Reading edits at an antibody interface: the flagellar export protein FliJ

The target is the flagellar export protein FliJ from Cryobacterium, possibly just one domain of it: MDPRLERLVAERASLAAESERLAALLAAERSGRALRAISLAYGTGCKDDFERERQCRADEEQMKQVRSLTRALDRQYHHLTTSARAARESG
The starting binder is an antibody Fv, with each chain numbered sequentially from its first residue: VH: EVQLVESGGGLVQPGGSLRLSCAASGFDIELYAIHWVRKAPGKGLEWVARILAANGSTRYADSVKGRFTISADTSKNTAYLQMNSLRAEDTAVYYCSRQERLISSGLGYWGQGTLVTVSS VL: DIQMTQSPSSLSASVGDRVTITCRASQDIGSYLAWYQEKPGKAPKLLIYSASTLQSGVPSRFSGSRSGTDFTLTISSLQPEDFATYYCQQYNYNVWTFGQGTKVEIK
Every structure and every binding outcome below was computed by a structure prediction model, and none was measured in an assay.

The first candidate carried heavy-chain L31F+E100Q+I103L and light-chain Y93D. Heavy-chain Leu31, in CDR-H1, had packed against target Ala72 and Leu73. Ile103, in CDR-H3, had sat against target Ser14, Leu15 and Glu18, while Glu100 in the same loop had no lasting contact. Light-chain Tyr93, in CDR-L3, had packed on target Ala58, Asp59 and Gln62 and hydrogen-bonded to Asp59. In the event of these edits, affinity for the target would probably decrease, and by a large margin, so the working design stayed as it was. The model settled on no dependable pose, so there were no new contacts to read. One possible factor was the acid at light-chain 93, placed near target Asp59, but the four edits came together and none can be singled out.

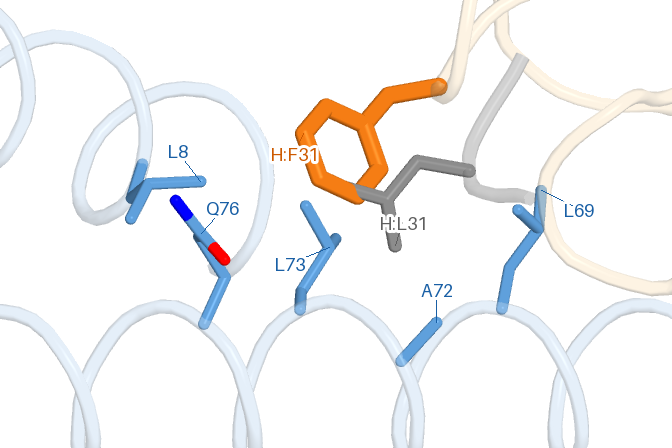
Close-up of heavy-chain L31F, with the old side chain in gray, the new one in orange and target residues, including Ala72 and Leu73, in blue. The close-ups each come from a single predicted structure, whose polar contacts are dashed; the text goes by what most predictions agree on, which may be fewer bonds.

The next candidate was heavy-chain D28N+L31N+S57D+L102N. Asp28, in CDR-H1, had only grazed target Gln76, and Leu31 had packed on Ala72 and Leu73. Ser57, in CDR-H2, had hydrogen-bonded to target Gln65, and Leu102, in CDR-H3, had rested on target Glu11. With these edits in place, the binder appeared to underperform the working design badly in the prediction, and none was kept. Again the model gave no trustworthy placement. Polar Asn31 probably suited the greasy pair Ala72 and Leu73 less well than leucine had, though the other three edits may have mattered as much.

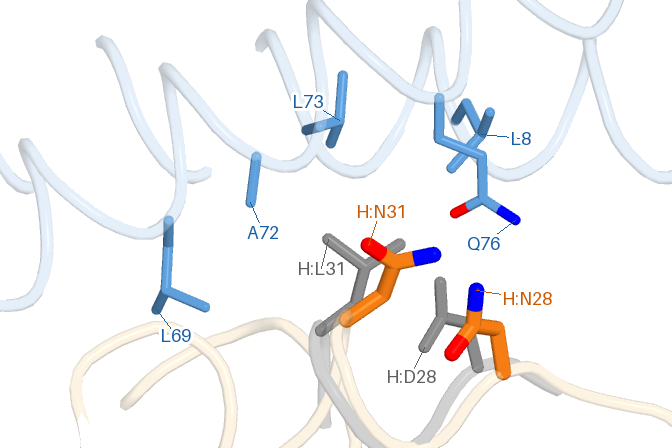
Close-up of heavy-chain L31N and D28N, laid onto the earlier design's pose, near target Ala72, Leu73 and Gln76.

Then came heavy-chain L31G+Y32R+E100L+I103P. Leu31 and Ile103 had the packing contacts already described. Tyr32, in CDR-H1, had come only loosely near target Arg7 and Glu11, and Glu100 had held nothing steadily. Mutant L31G+Y32R+E100L+I103P; the predicted target binding was greatly diminished, and the working design was unchanged. With no reliable pose, the contacts could not explain the loss. Glycine has no side chain to offer Ala72 and Leu73, which may have contributed, but the group of edits hides the share of each.

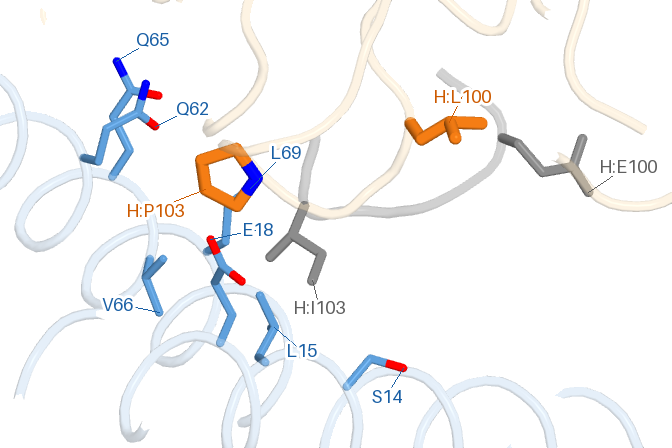
Close-up of heavy-chain I103P and E100L, near target Leu15, Glu18 and Gln62.

The following candidate had one edit, light-chain N92R, in CDR-L3. Asn92 had made no steady contact with the target. Note re N92R: it was predicted to improve affinity for the target, and Arg92 was carried forward. The new side chain formed a salt bridge with target Asp59. Neighboring Tyr93 gained packing on target Gln55 but gave up its hydrogen bond to Asp59 and its packing on Gln62, and heavy-chain Ile103 no longer packed on Leu15. The likely reason for the gain is charge: a positive side chain now faced a negative one.

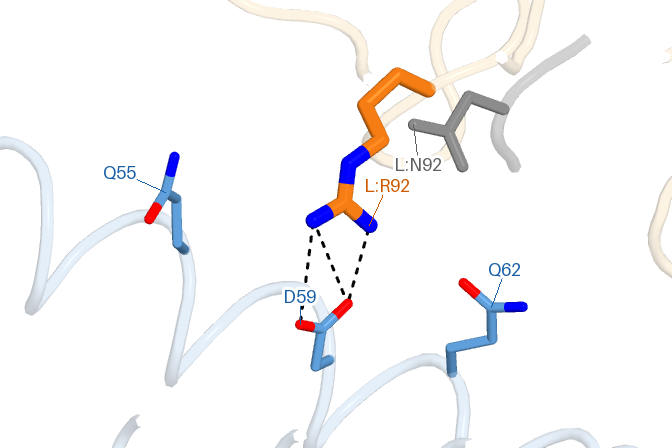
Close-up of light-chain N92R, with target Gln55, Asp59 and Gln62.

Light-chain D28N came next, in CDR-L1. Asp28 had been only marginally in touch with target Glu51 and Gln55. Entry for the D28N variant of this binder. Predicted verdict: improved binder, and Asn28 joined the working design. The residue's backbone now hydrogen-bonded to Glu51. Asparagine is close to aspartate in size but carries no charge, so the edit probably eased repulsion between two acids.

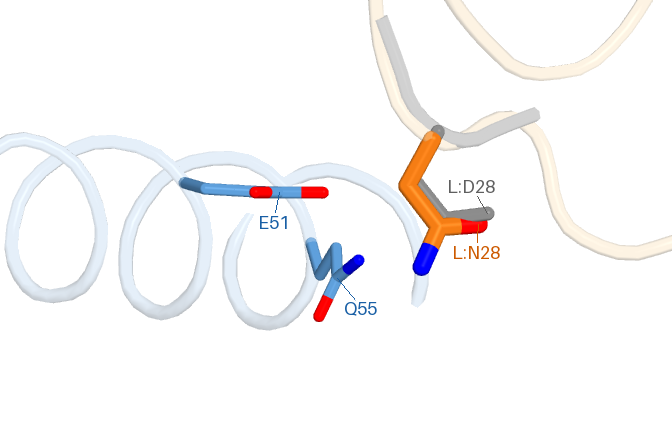
Close-up of light-chain D28N, with target Glu51 and Gln55.

Another combined candidate held heavy-chain E100F+L102Q and light-chain G30R+Y32E. Heavy-chain Glu100 and light-chain Gly30, in CDR-L1, had no steady contacts. Heavy-chain Leu102 had packed on target Glu11 and Leu15, and light-chain Tyr32, also in CDR-L1, had hydrogen-bonded to target Arg21. Were the binder to take on these edits, the predicted result would be an improvement in binding, and all four were carried forward. Arg30 formed salt bridges with target Glu29 and Asp59 and a hydrogen bond to the backbone of Thr44. Glu32 hydrogen-bonded to Gln62, Gln102 kept the packing of its predecessor, and Phe100 still touched nothing steadily. Arg30's new charge pairs are a plausible source of the gain, but no variant separated the four.

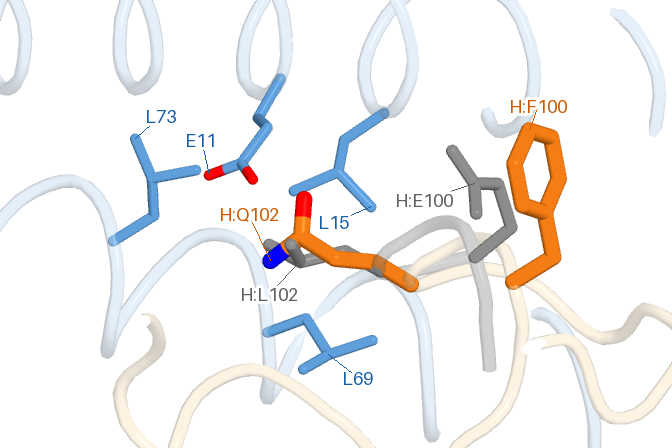
Close-up of heavy-chain L102Q and E100F, near target Glu11, Leu15, Leu69 and Leu73.

The next candidate combined heavy-chain E30L+L31I+Y32R with light-chain R92F. By now heavy-chain Glu30, in CDR-H1, packed on target Ala72, paired with Arg75 and hydrogen-bonded to Gln76. Leu31 packed on Ala72, Leu73 and Gln76, and Tyr32 packed on and hydrogen-bonded to Glu11. Light-chain Arg92 paired with Asp59 and hydrogen-bonded to Gln55. In the event of these edits, affinity for the target would probably decrease, and the working design was kept. Leu30 made only faint contact, Ile31 lay against Glu11 and Leu73, Arg32 paired with Glu11, and Phe92 packed on Arg54 and Gln55. The whole pose also shifted. Losing the charge pairs of Glu30 and Arg92 probably outweighed the new one at Arg32, though the effects cannot be separated.

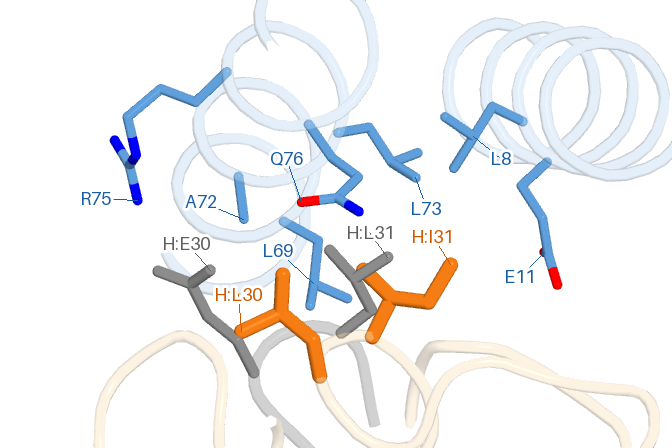
Close-up of heavy-chain L31I and E30L, near target Ala72, Leu73, Arg75 and Gln76.

After that came heavy-chain L31Y+Y32H+L52S with light-chain Y93D. Leu31 and Tyr32 held the contacts just described. Heavy-chain Leu52, in CDR-H2, packed on target Gln65 and Leu69, and light-chain Tyr93 packed on Arg54 and Ala58 and hydrogen-bonded to Gln55. With these edits in place, the binder appeared to underperform the working design by a wide margin in the prediction, and nothing was carried forward. Tyr31 kept the old packing and added a hydrogen bond to Gln76, and His32 kept the one to Glu11. Ser52 and Asp93, however, held nothing steadily, and Glu30 lost its salt bridge with Arg75. The likeliest cause is the lost packing at 52 and 93, without a way to divide the blame.

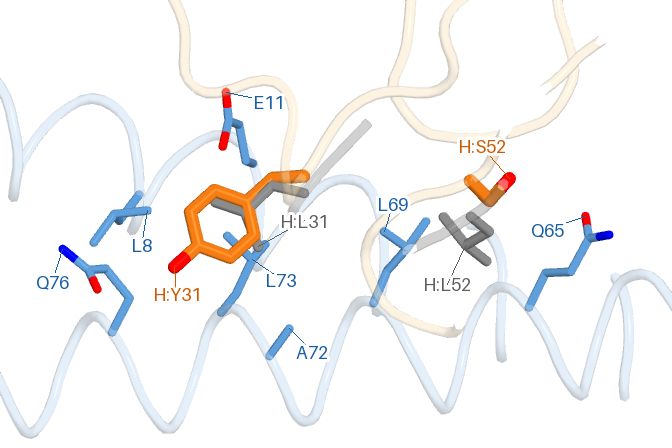
Close-up of heavy-chain L31Y and L52S, near target Gln65, Leu69, Ala72 and Gln76.

Heavy-chain L52Y was then tried alone, at the position where leucine packed on target Gln65 and Leu69. Mutant L52Y; the predicted target binding was preserved, about level with before, and Leu52 stayed. Tyr52 packed on the same two residues, while neighboring Asn55 and Ser57 gained hydrogen bonds to Gln65. Tyrosine is also large and partly greasy, which probably let it fill the same role.

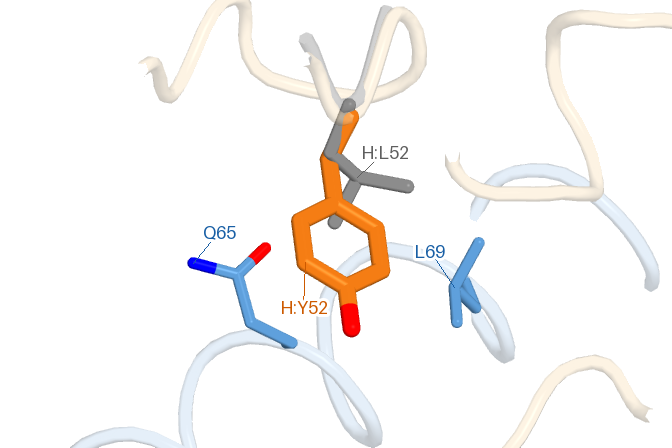
Close-up of heavy-chain L52Y, with target Gln65 and Leu69.

Heavy-chain R50K followed, also in CDR-H2, where Arg50 hydrogen-bonded to target Gln65. Note re R50K: it was predicted to leave affinity for the target about as it was, and Arg50 was retained. Lys50 only skimmed Gln65, and light-chain Asn28 lost its packing on Glu51. The hydrogen bond probably contributed little, since its loss cost nothing noticeable.

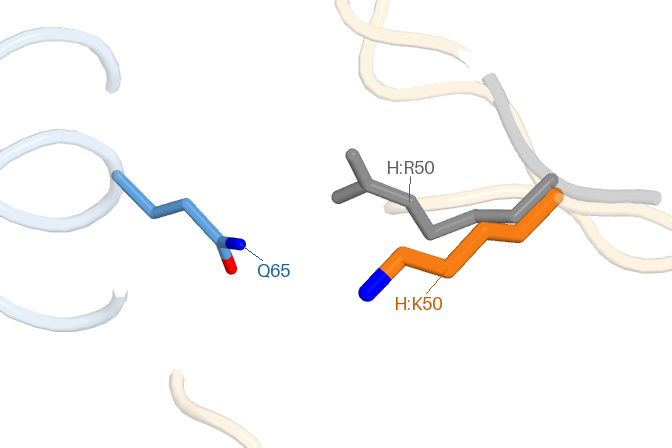
Close-up of heavy-chain R50K, with target Gln65.

Heavy-chain S57A was next. Ser57 now had only slight contact with target Glu61. Entry for the S57A variant of this binder. Predicted verdict: roughly equivalent binder, and the serine stayed. Ala57 made no steady contact, and with so little there to lose, a flat result was unsurprising.

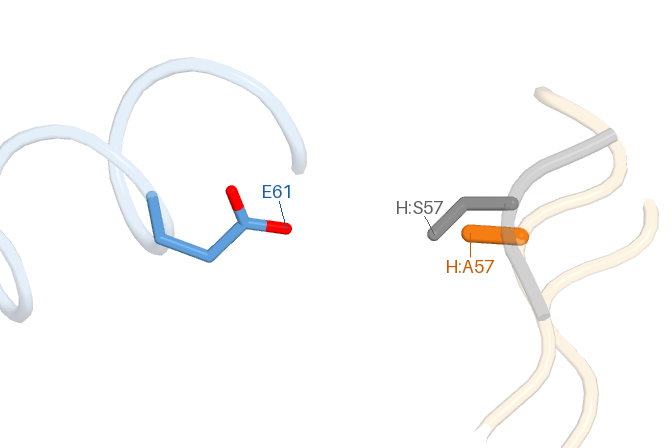
Close-up of heavy-chain S57A, with target Glu61.

The next candidate was heavy-chain R59Q, at the edge of CDR-H2, where Arg59 formed a salt bridge with target Glu61. Were the binder to take on R59Q, the predicted result would be no real change in binding, and Arg59 was kept. Gln59, uncharged, held nothing steadily. The salt bridge was therefore probably worth little to the predicted binding.

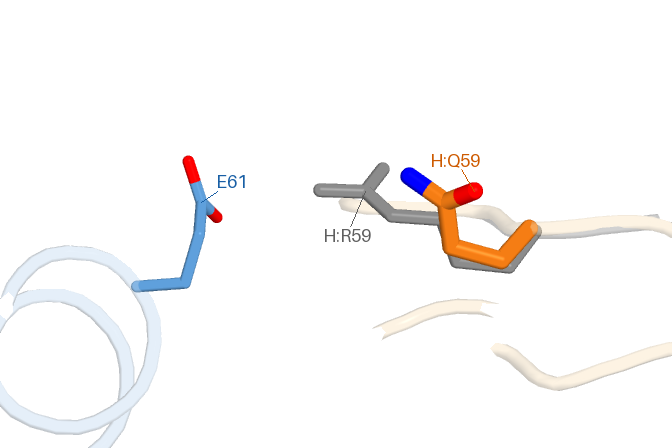
Close-up of heavy-chain R59Q, with target Glu61.

Heavy-chain A54K came after it, in CDR-H2, where Ala54 packed on target Ser68 and Leu69. In the event of A54K, affinity for the target would probably decrease sharply, and Ala54 stayed. Lys54 packed on Ala72 instead and sat close to Arg75, while neighboring Asn55 lost its packing on Ser68. A long, positive side chain beside a positive target residue probably brought both crowding and repulsion.

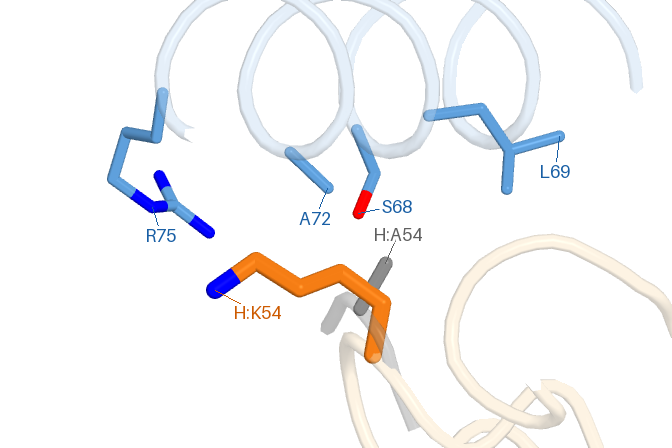
Close-up of heavy-chain A54K, with target Ser68, Leu69, Ala72 and Arg75.

Light-chain R92L tested that CDR-L3 position by itself. Arg92 paired with target Asp59, and its side chain hydrogen-bonded to Gln55, while its backbone did so to Gln62. With R92L in place, the binder appeared to underperform the working design in the prediction, and Arg92 was kept. Leu92 made no steady contact, and light-chain Asn28 also lost its contacts with Glu51. Leucine can neither pair with an acid nor hydrogen-bond through its side chain, which probably accounts for the drop.

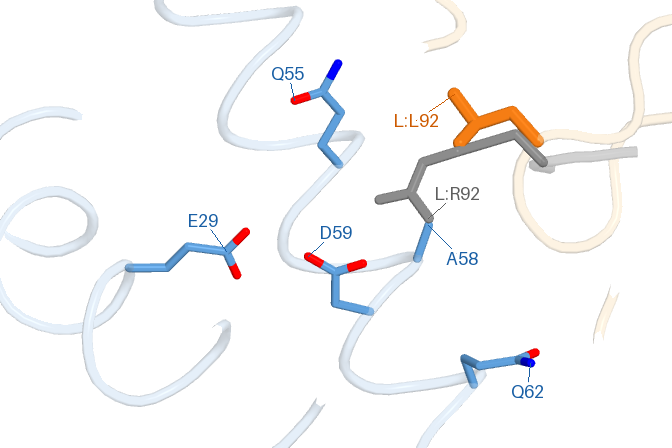
Close-up of light-chain R92L, with target Gln55, Asp59 and Gln62.

Heavy-chain Q102Y followed, in CDR-H3, where Gln102 packed on target Glu11 and Leu15. Mutant Q102Y; the predicted target binding was diminished, and Gln102 stayed. Tyr102 packed on Glu11, Leu69 and Leu73 instead. That is no poorer a set of contacts, so they do not explain the loss; the bulk of the ring may have been hard to fit.

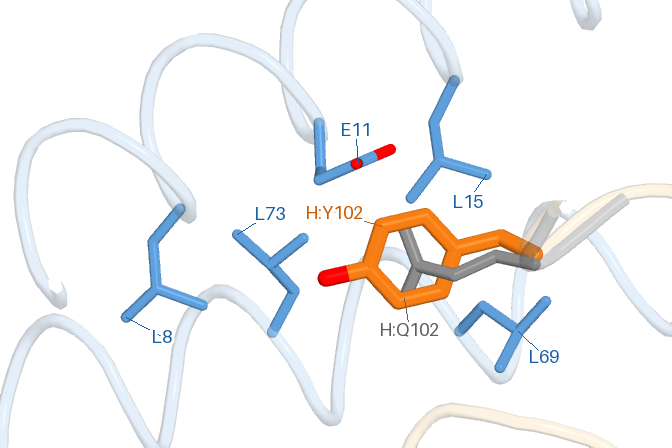
Close-up of heavy-chain Q102Y, with target Glu11, Leu15, Leu69 and Leu73.

Heavy-chain R59D then returned to the partner of target Glu61, this time with a reversed charge. Note re R59D: it was predicted to leave affinity for the target about as it was, and Arg59 was kept. Asp59 of the heavy chain touched nothing steadily, while heavy-chain Ile103 gained packing on Gln62. As the uncharged glutamine had also made little difference, charge at this spot probably matters little.

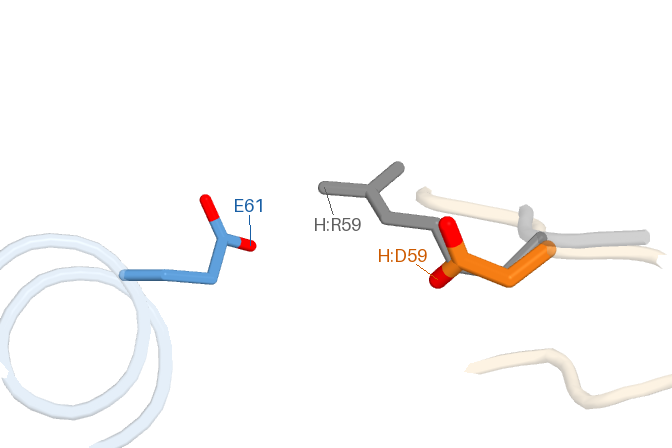
Close-up of heavy-chain R59D, with target Glu61.

The last candidate was heavy-chain Y32N, where Tyr32 packed on and hydrogen-bonded to target Glu11. Entry for the Y32N variant of this binder. Predicted verdict: roughly equivalent binder, and the tyrosine was kept. Asn32 barely reached Leu69. The contacts with Glu11 were lost without a visible penalty, so they were probably not essential.

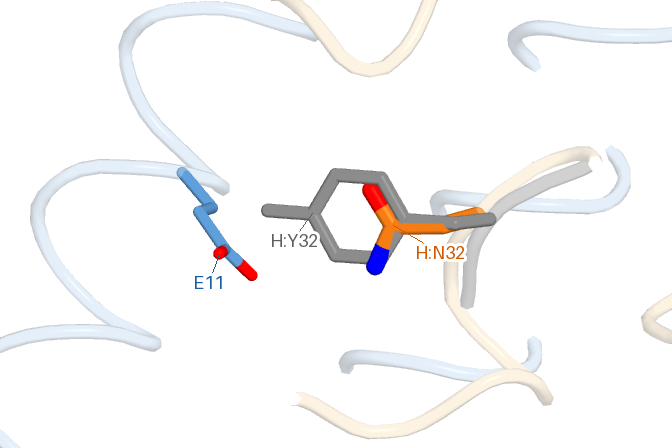
Close-up of heavy-chain Y32N, with target Glu11.

The best design overall was therefore the one holding light-chain N92R, D28N, G30R and Y32E with heavy-chain E100F and L102Q, and it was predicted to bind far better than the start: VH: EVQLVESGGGLVQPGGSLRLSCAASGFDIELYAIHWVRKAPGKGLEWVARILAANGSTRYADSVKGRFTISADTSKNTAYLQMNSLRAEDTAVYYCSRQFRQISSGLGYWGQGTLVTVSS VL: DIQMTQSPSSLSASVGDRVTITCRASQNIRSELAWYQEKPGKAPKLLIYSASTLQSGVPSRFSGSRSGTDFTLTISSLQPEDFATYYCQQYRYNVWTFGQGTKVEIK

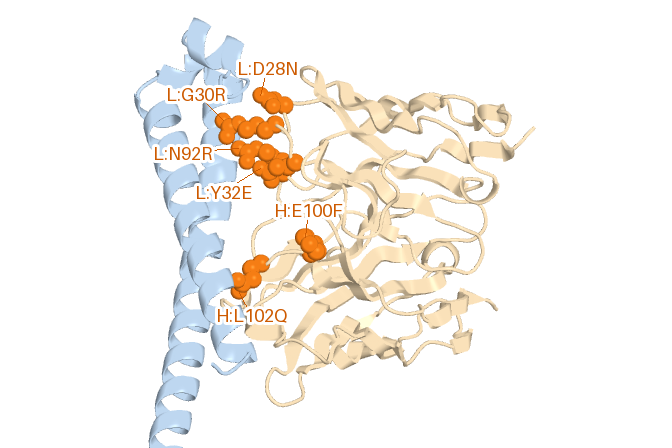
The whole final complex, with the target in pale blue, the binder in pale orange and the side chains that differ from the start as orange spheres.

What the predictions favor for this target is a light chain that answers its acids. Position 92 has the clearest case: arginine helped when it arrived alone, and leucine hurt when it replaced it alone. At light-chain 28, neutral asparagine was favored over aspartate beside Glu51. Arginine at light-chain 30, facing Glu29 and Asp59, looks promising, but it arrived with three other edits. Tyrosine at light-chain 93 is best kept, with some doubt, since aspartate there appeared only in combinations that lost.

On the heavy chain, position 54 calls for a small side chain, and a long positive one near Arg75 should be avoided. Position 52 seems to want a sizeable side chain that can pack on Leu69, as leucine and tyrosine did equally well. Leucine at 31 is a sensible default against Ala72 and Leu73, although its replacements were never tested alone. At 102, glutamine was favored over tyrosine, for reasons the contacts leave open. Positions 32, 50, 57 and 59 tolerated the single edits tried, so they offer room for change, and a contact seen there should not be taken as proof of its importance.